# Minibinder edits against a DUF2239 domain-containing protein

The target was a DUF2239 domain-containing protein.

Target sequence: MSDPSAKSCTAFAGQRLLLAGPLAKVALAVRRSTGVNETVLVFDDATGRIVDLDLRGSDAEILARIAQPPAIYAGRYRSRSEVPSDTTGTDEGQNQKPRGRPKLGVVAREVTLLPRQWEWLADQPGGASAALRRLVDDARKVANSHQQRRAAQEAAYQFMQAIAGDLPGYEEATRTLFADDRSSFENRIAAWPEDIRTYALRLAFGAGDNQGA

Starting binder sequence: SDDVEPAIREFLRYMREVLEHLRPYPKFRRRAIGRVQALQELRERGSLSRQILLHFMEMDARLLERAIEETGGADPKLIEFYRELQEIIKRAQ

This is the structural model for those sequences.
Amino acid sequence: MSDPSAKSCTAFAGQRLLLAGPLAKVALAVRRSTGVNETVLVFDDATGRIVDLDLRGSDAEILARIAQPPAIYAGRYRSRSEVPSDTTGTDEGQNQKPRGRPKLGVVAREVTLLPRQWEWLADQPGGASAALRRLVDDARKVANSHQQRRAAQEAAYQFMQAIAGDLPGYEEATRTLFADDRSSFENRIAAWPEDIRTYALRLAFGAGDNQGA
Amino acid sequence: SDDVEPAIREFLRYMREVLEHLRPYPKFRRRAIGRVQALQELRERGSLSRQILLHFMEMDARLLERAIEETGGADPKLIEFYRELQEIIKRAQ
Repeated sequence: MSDPSAKSCTAFAGQRLLLAGPLAKVALAVRRSTGVNETVLVFDDATGRIVDLDLRGSDAEILARIAQPPAIYAGRYRSRSEVPSDTTGTDEGQNQKPRGRPKLGVVAREVTLLPRQWEWLADQPGGASAALRRLVDDARKVANSHQQRRAAQEAAYQFMQAIAGDLPGYEEATRTLFADDRSSFENRIAAWPEDIRTYALRLAFGAGDNQGA
Repeated sequence: SDDVEPAIREFLRYMREVLEHLRPYPKFRRRAIGRVQALQELRERGSLSRQILLHFMEMDARLLERAIEETGGADPKLIEFYRELQEIIKRAQ
């Protein structure tokens, strides 16, 4: 949420994709879309949620309102940028600093494990400490992958709830989405309008291609 | 400050009655609950335009039409809710 006007968004006029791009460009394009009888909804590409726009006034006034952070979220969100990136130190094997900590990259802590767990760890390449570090790193990668998958599923659900809730097969599509079953999901939404179908699939299963915006 | 708030409150009061009546129709009830939740999230963010409110009302009008069709018109309260929603939509425009 560092620059609200650069937020990646997609606008729909009824069931048809109108355009996609930075929120600032989308907002001005939506304002210029005169004569559209259909409701225009703008979606945040990261969350699938509707972005409500106040399009009154001049272009400059619209852009100024977009640049302001949302009042509800400005004081409540926890930003990941608030925590410095964890850097593991790398220099091991020596006590080259007689005073102070031996290394900045690792910190000793006492943990309790079952005796057979200690035996197994001791038998691993590099010993128990190295094995534990590898296991923790692997678990972190899996947890991050699961979090990304759940966020994508939620984004697709938010979009579908706002625009597709009366389309055929919606309930079963929702179930297959949260079951992470891409082929069943595609089958359940195959009869939906093409632009809705394509964007829902992109939100749900395209996260690996999109870095967070 | 936001002149759409009376229409939002009228629609939410209406939807509370609709959701209670939809208890025997869980497919339709789940869809309606989801839209009420999405609408309330937009409202809490301090920005729910008349255009978006009318969109949600129209989706619920289609939901009621589907419920009337699937029940063969056997539940006259659904028809009454549909007609009432059409009047709410007219007032909100």

All structures and effects described here were computed, and none was measured in an experiment.

## Variant 1: H55E

Binder His55, in helix 3, was changed to glutamate. The histidine had rested against target Thr39 and Leu41 and formed a hydrogen bond to the backbone of target Ala162.

The variant came out behind in the prediction, so the starting design remained the reference. It could not be placed reliably on the target. A carboxylate cannot donate a hydrogen bond as histidine can, and its charge was probably unwelcome beside a leucine.

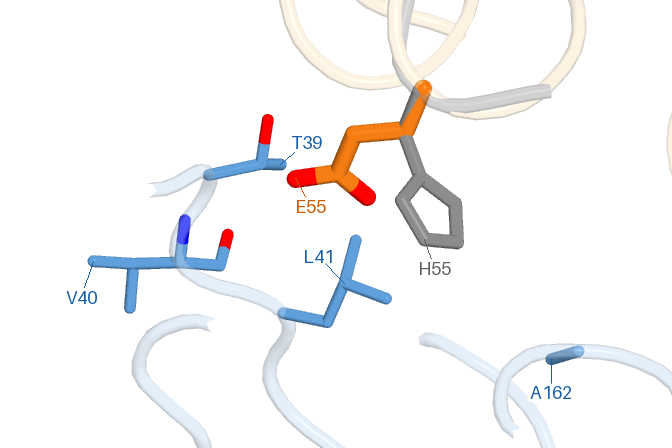
H55E laid onto the earlier design's pose, with the old side chain in gray, the new one in orange and target Thr39, Val40, Leu41 and Ala162 in blue. In every panel, a dashed line is a polar contact in that particular model; the discussion ignores those that don't recur across predictions.

## Variant 2: R35P

Proline replaced binder Arg35, a helix 2 residue that had only grazed target Gln161, Gly165 and Asp166.

This variant outperformed the starting design in silico and became the reference. Pro35 kept just a faint contact with target Gln161. Elsewhere, binder Leu63 settled against target Asp166, while binder His55 lost touch with target Thr39. Proline restricts the backbone and often bends a helix, so it may have adjusted how the binder sat, but its own contacts did not explain the gain.

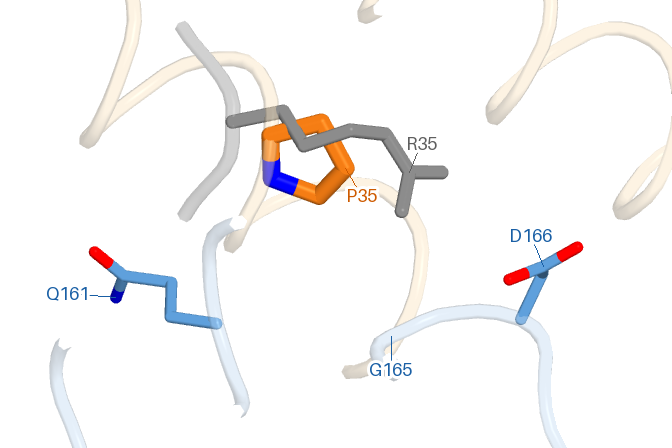
R35P beside target Gln161, Gly165 and Asp166.

## Variant 3: R30F

Binder Arg30, in helix 2, had made only marginal contact with target Glu171. It was exchanged for phenylalanine.

The modelled interaction got stronger, and R30F was carried forward with R35P. The new ring lay against target Tyr170, Glu171 and Thr174. This helical patch offered an aromatic ring, the carbon stem of a glutamate and a threonine methyl group, a surface that likely suited a flat hydrophobic side chain better than a flexible, charged one.

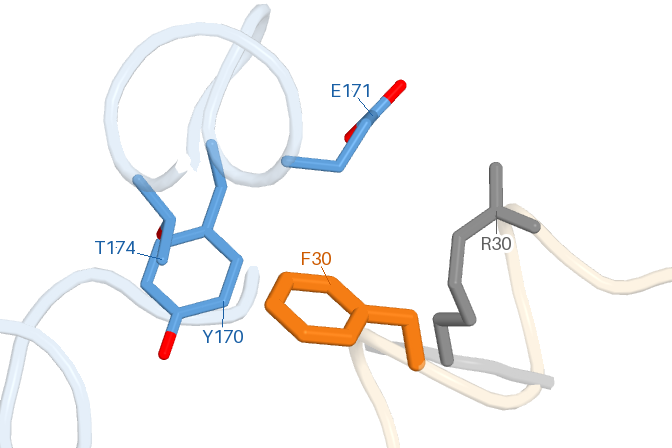
R30F with target Tyr170, Glu171 and Thr174.

## Variant 4: F30W

The binder's new Phe30, in contact with target Tyr170, Glu171 and Thr174, was enlarged to tryptophan.

The edit was predicted to be tolerated, with no clear change, and the reference kept Phe30. Trp30 still covered target Tyr170 and Glu171 but no longer met Thr174. The patch appeared to accept either aromatic ring, with nothing gained from the extra bulk.

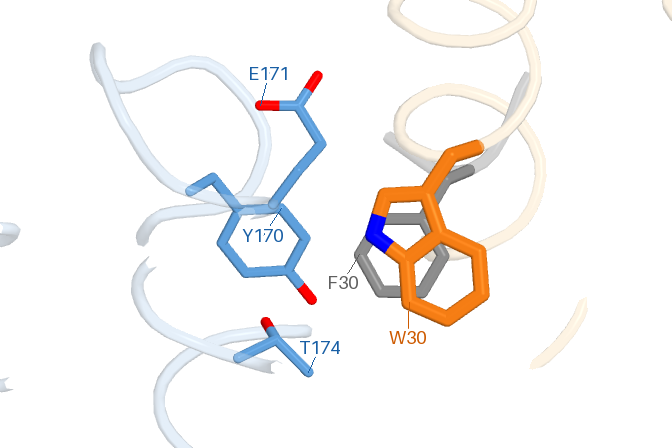
F30W with target Tyr170, Glu171 and Thr174.

## Variant 5: R31I

Isoleucine was substituted for binder Arg31 in helix 2. The arginine had formed a salt bridge with target Glu171, leaned on target Tyr170 and hydrogen-bonded to the backbone of target Leu167.

The variant fell far behind the reference in the prediction and was dropped. Ile31 touched only target Gly165, and the binder shifted on the target. The hydrogen bond from binder Gln37 to target Gln161 disappeared, as did the contact between binder Leu63 and target Asp166. Arginine's reach and charged tip probably anchored the whole arrangement in a way that a short hydrocarbon could not.

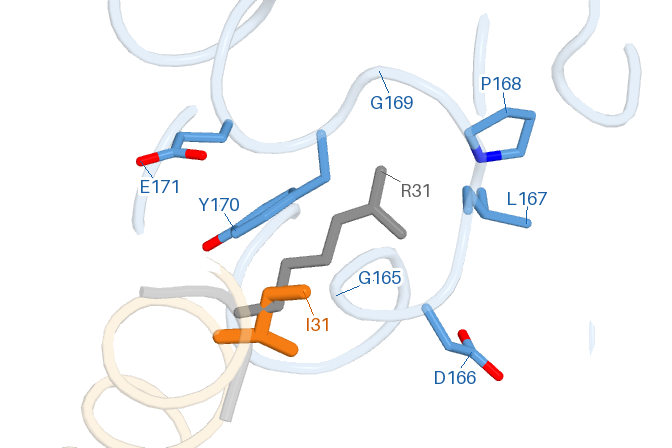
R31I alongside the target stretch from Gly165 to Glu171.

## Variant 6: H55I

Binder His55 was changed to isoleucine. In the reference, it sat against target Leu41 and hydrogen-bonded to the backbone of target Ala162.

The edit was predicted to be severely damaging, and His55 stayed. No dependable bound arrangement emerged, so there were no new contacts to inspect. Isoleucine might complement a neighboring leucine, but its side chain has no polar group to offer the target backbone, which was a plausible cause of the loss.

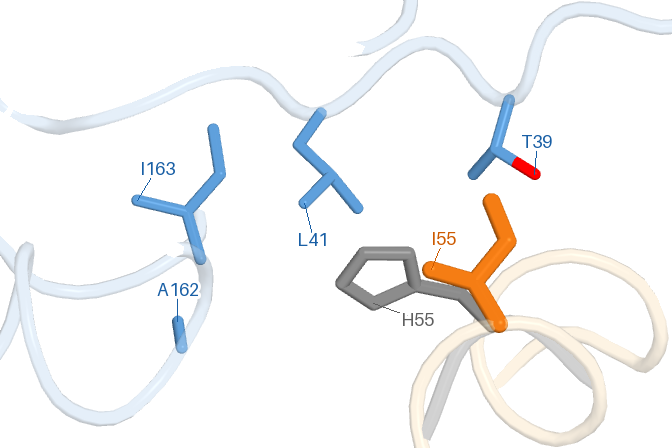
H55I superimposed on the earlier design's pose, with target Thr39, Leu41, Ala162 and Ile163.

## Variant 7: H55Q

Glutamine took the place of binder His55, putting a flexible amide where the ring had met target Leu41 and the Ala162 backbone.

The modelled interaction got much weaker, and the reference was unchanged. Gln55 contacted target Thr39 and Leu41, and binder Arg62 gained packing against target Asp166, but the hydrogen bond to target Ala162 was gone. Glutamine can donate hydrogen bonds, so the result suggested that the donor also had to be held in the proper position.

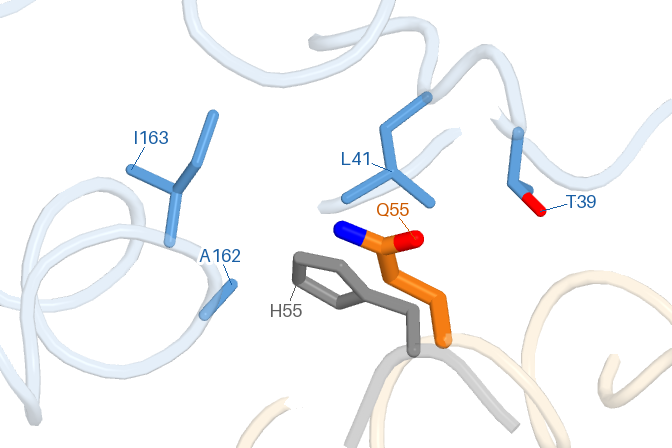
H55Q among target Thr39, Leu41, Ala162 and Ile163.

## Variant 8: H55F

Binder His55 was swapped for phenylalanine, an all-carbon ring in place of the one that touched target Leu41 and bonded to the Ala162 backbone.

The variant underperformed in silico and was set aside. Phe55 fitted against target Thr39 and Leu41 without the hydrogen bond. The loss was smaller than with isoleucine or glutamine, which suggested that a flat ring preserved part of histidine's contribution, while the rest depended on a ring nitrogen.

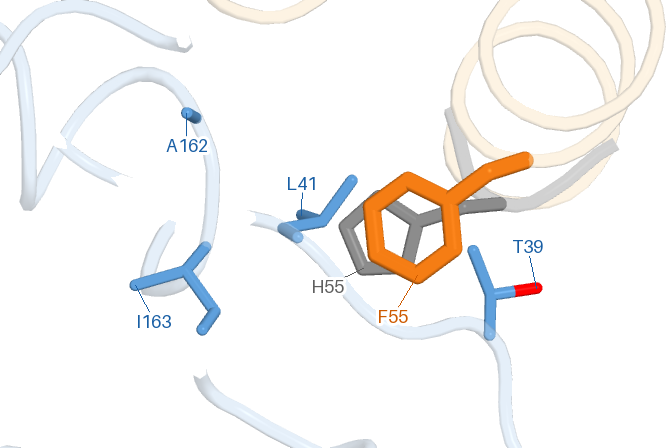
H55F next to target Thr39, Leu41, Ala162 and Ile163.

## Variant 9: H55T

Threonine, small and hydroxyl-bearing, replaced binder His55 at its contact with target Leu41 and the Ala162 backbone.

In the prediction this variant came out far behind, and histidine was again retained. The binder's placement was too uncertain to assign contacts. Threonine was probably too short to fill the ring's space or bring its hydroxyl to the target backbone.

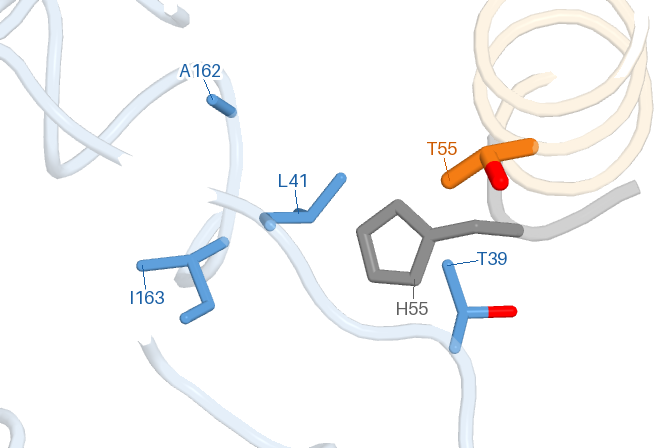
H55T with target Thr39, Leu41, Ala162 and Ile163.

## Variant 10: R62V

Binder Arg62, in helix 3, had formed a salt bridge with target Asp166. It was shortened to valine.

The variant performed about level with the reference in silico, and Arg62 was kept. Val62 made a nonpolar contact with target Asp166 in place of the charge pair. Either that contact compensated, or the salt bridge had contributed little, as is common when water competes for both charges.

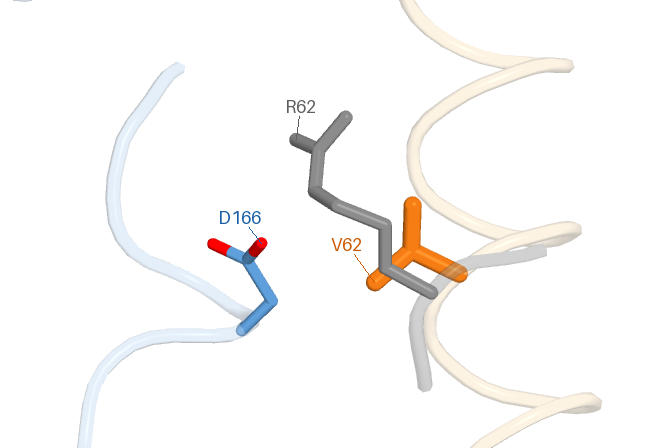
R62V beside target Asp166.

## Variant 11: R45V

Valine was introduced at binder Arg45 in helix 2. The arginine had hydrogen-bonded to the backbone of target Ile50, while lying near the like charge of target Arg49.

The prediction marked this edit as highly damaging, and it was not carried forward. No trustworthy pose was obtained. Any relief of charge repulsion was apparently outweighed, perhaps because valine offered no polar contact to replace the hydrogen bond, or because its branching close to the backbone suits helices poorly.

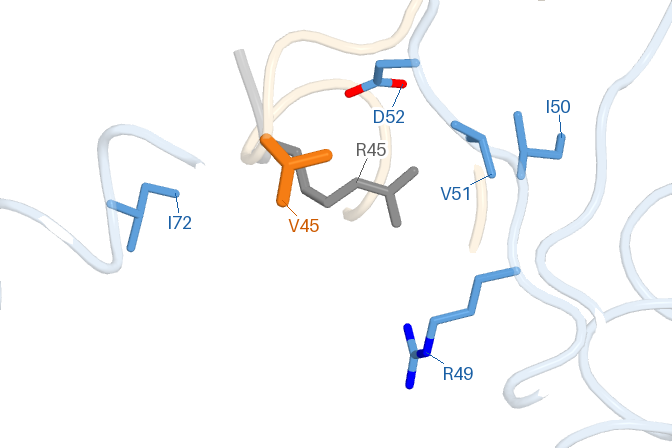
R45V overlaid on the earlier design's pose, with target Arg49, Ile50, Val51, Asp52 and Ile72.

## Variant 12: I52Q

Binder Ile52, a helix 3 residue nestled against target Ile50, was changed to glutamine.

The variant underperformed by a wide margin in silico, leaving the reference as it was. Gln52 lost the contact with target Ile50 and merely brushed target Thr39 and Leu41. The two isoleucines had likely shielded each other from water, a role for which a polar amide was ill suited.

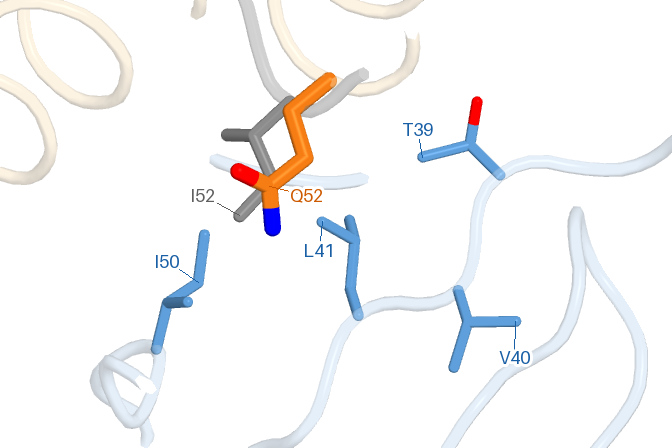
I52Q with target Thr39, Val40, Leu41 and Ile50.

## Variant 13: L63I

Binder Leu63, in helix 3, had rested on target Asp166. It was replaced by its isomer, isoleucine.

The edit was predicted to be advantageous and joined R35P and R30F in the reference. Ile63 contacted both Gly165 and Asp166 of the target, and binder Met59 also reached Gly165. Glycine leaves the backbone exposed to close approach, and moving the side chain's branch point probably let helix 3 fit this loop more snugly.

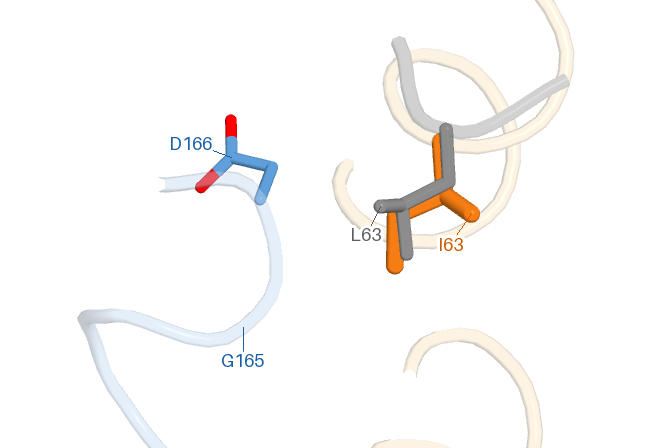
L63I beside target Gly165 and Asp166.

## Variant 14: R45E

The charge of binder Arg45, which hydrogen-bonded to the backbone of target Ile50, was reversed with glutamate.

The modelled interaction was essentially unchanged, so the reference retained Arg45. Glu45 traded the hydrogen bond for a salt bridge with target Arg49, and binder Ile52 gained a contact with target Asp52. Taken with R45V, this suggested that the position needed a long, helix-compatible side chain with a polar partner, and that either charge could serve.

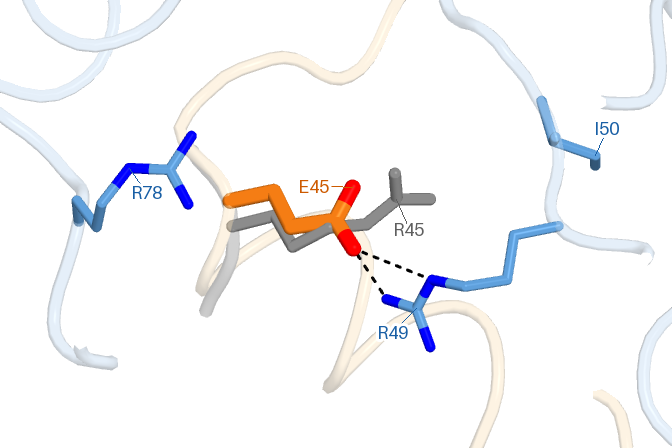
R45E with target Arg49, Ile50 and Arg78.

## Variant 15: E41S

Serine replaced binder Glu41, a helix 2 residue that had formed a salt bridge with target Arg49.

The variant came out neither ahead nor behind in the prediction, and Glu41 stayed. Ser41 scarcely reached target Arg49. As at binder position 62, a salt bridge visible in the model seemed to add little overall.

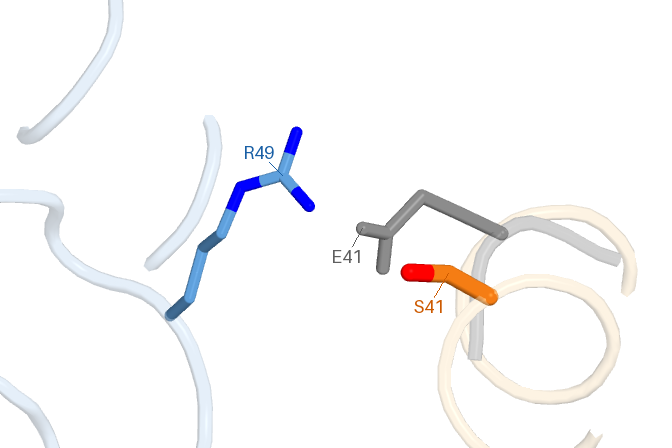
E41S beside target Arg49.

## Final design: R30F+R35P+L63I

The best design combined R30F+R35P+L63I. It came out far ahead of the starting design in the prediction, and its interface was modelled with confidence.

Final sequence: SDDVEPAIREFLRYMREVLEHLRPYPKFRFRAIGPVQALQELRERGSLSRQILLHFMEMDARILERAIEETGGADPKLIEFYRELQEIIKRAQ

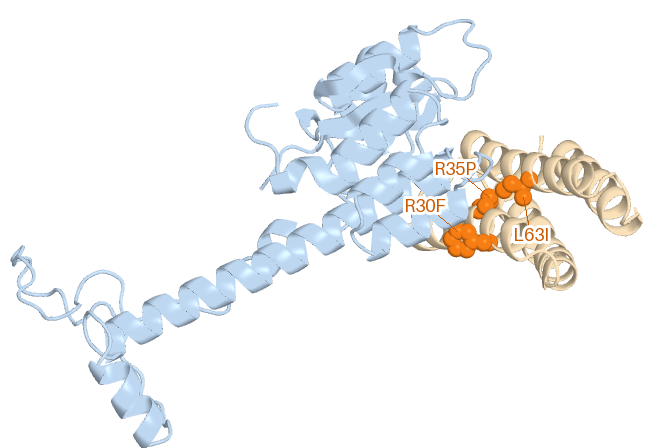
The whole final complex, with the target in pale blue, the binder in pale orange and the side chains of R30F+R35P+L63I as orange spheres.

The predictions favored a binder with two polar anchors: His55, bonded to the target's Ala162 backbone beside Thr39 and Leu41, and Arg31, reaching the target's Glu171 and Leu167 backbone. Around these, they favored an aromatic ring at binder position 30 for the patch around target Tyr170, and isoleucine at binder position 63 against target Gly165 and Asp166. Isoleucine was also preferred to glutamine at binder position 52, although its contact with target Ile50 was not evident in the final model. Proline was preferred to arginine at binder position 35, for reasons that remained unclear.

Binder position 45 accepted a long polar side chain of either charge, and the salt bridges from binder Glu41 and Arg62 could each be removed at little predicted cost. The edits to avoid, according to the predictions, were any of the tested replacements for binder His55, a short branched hydrophobic residue at binder position 31 or 45, and a polar amide at binder position 52.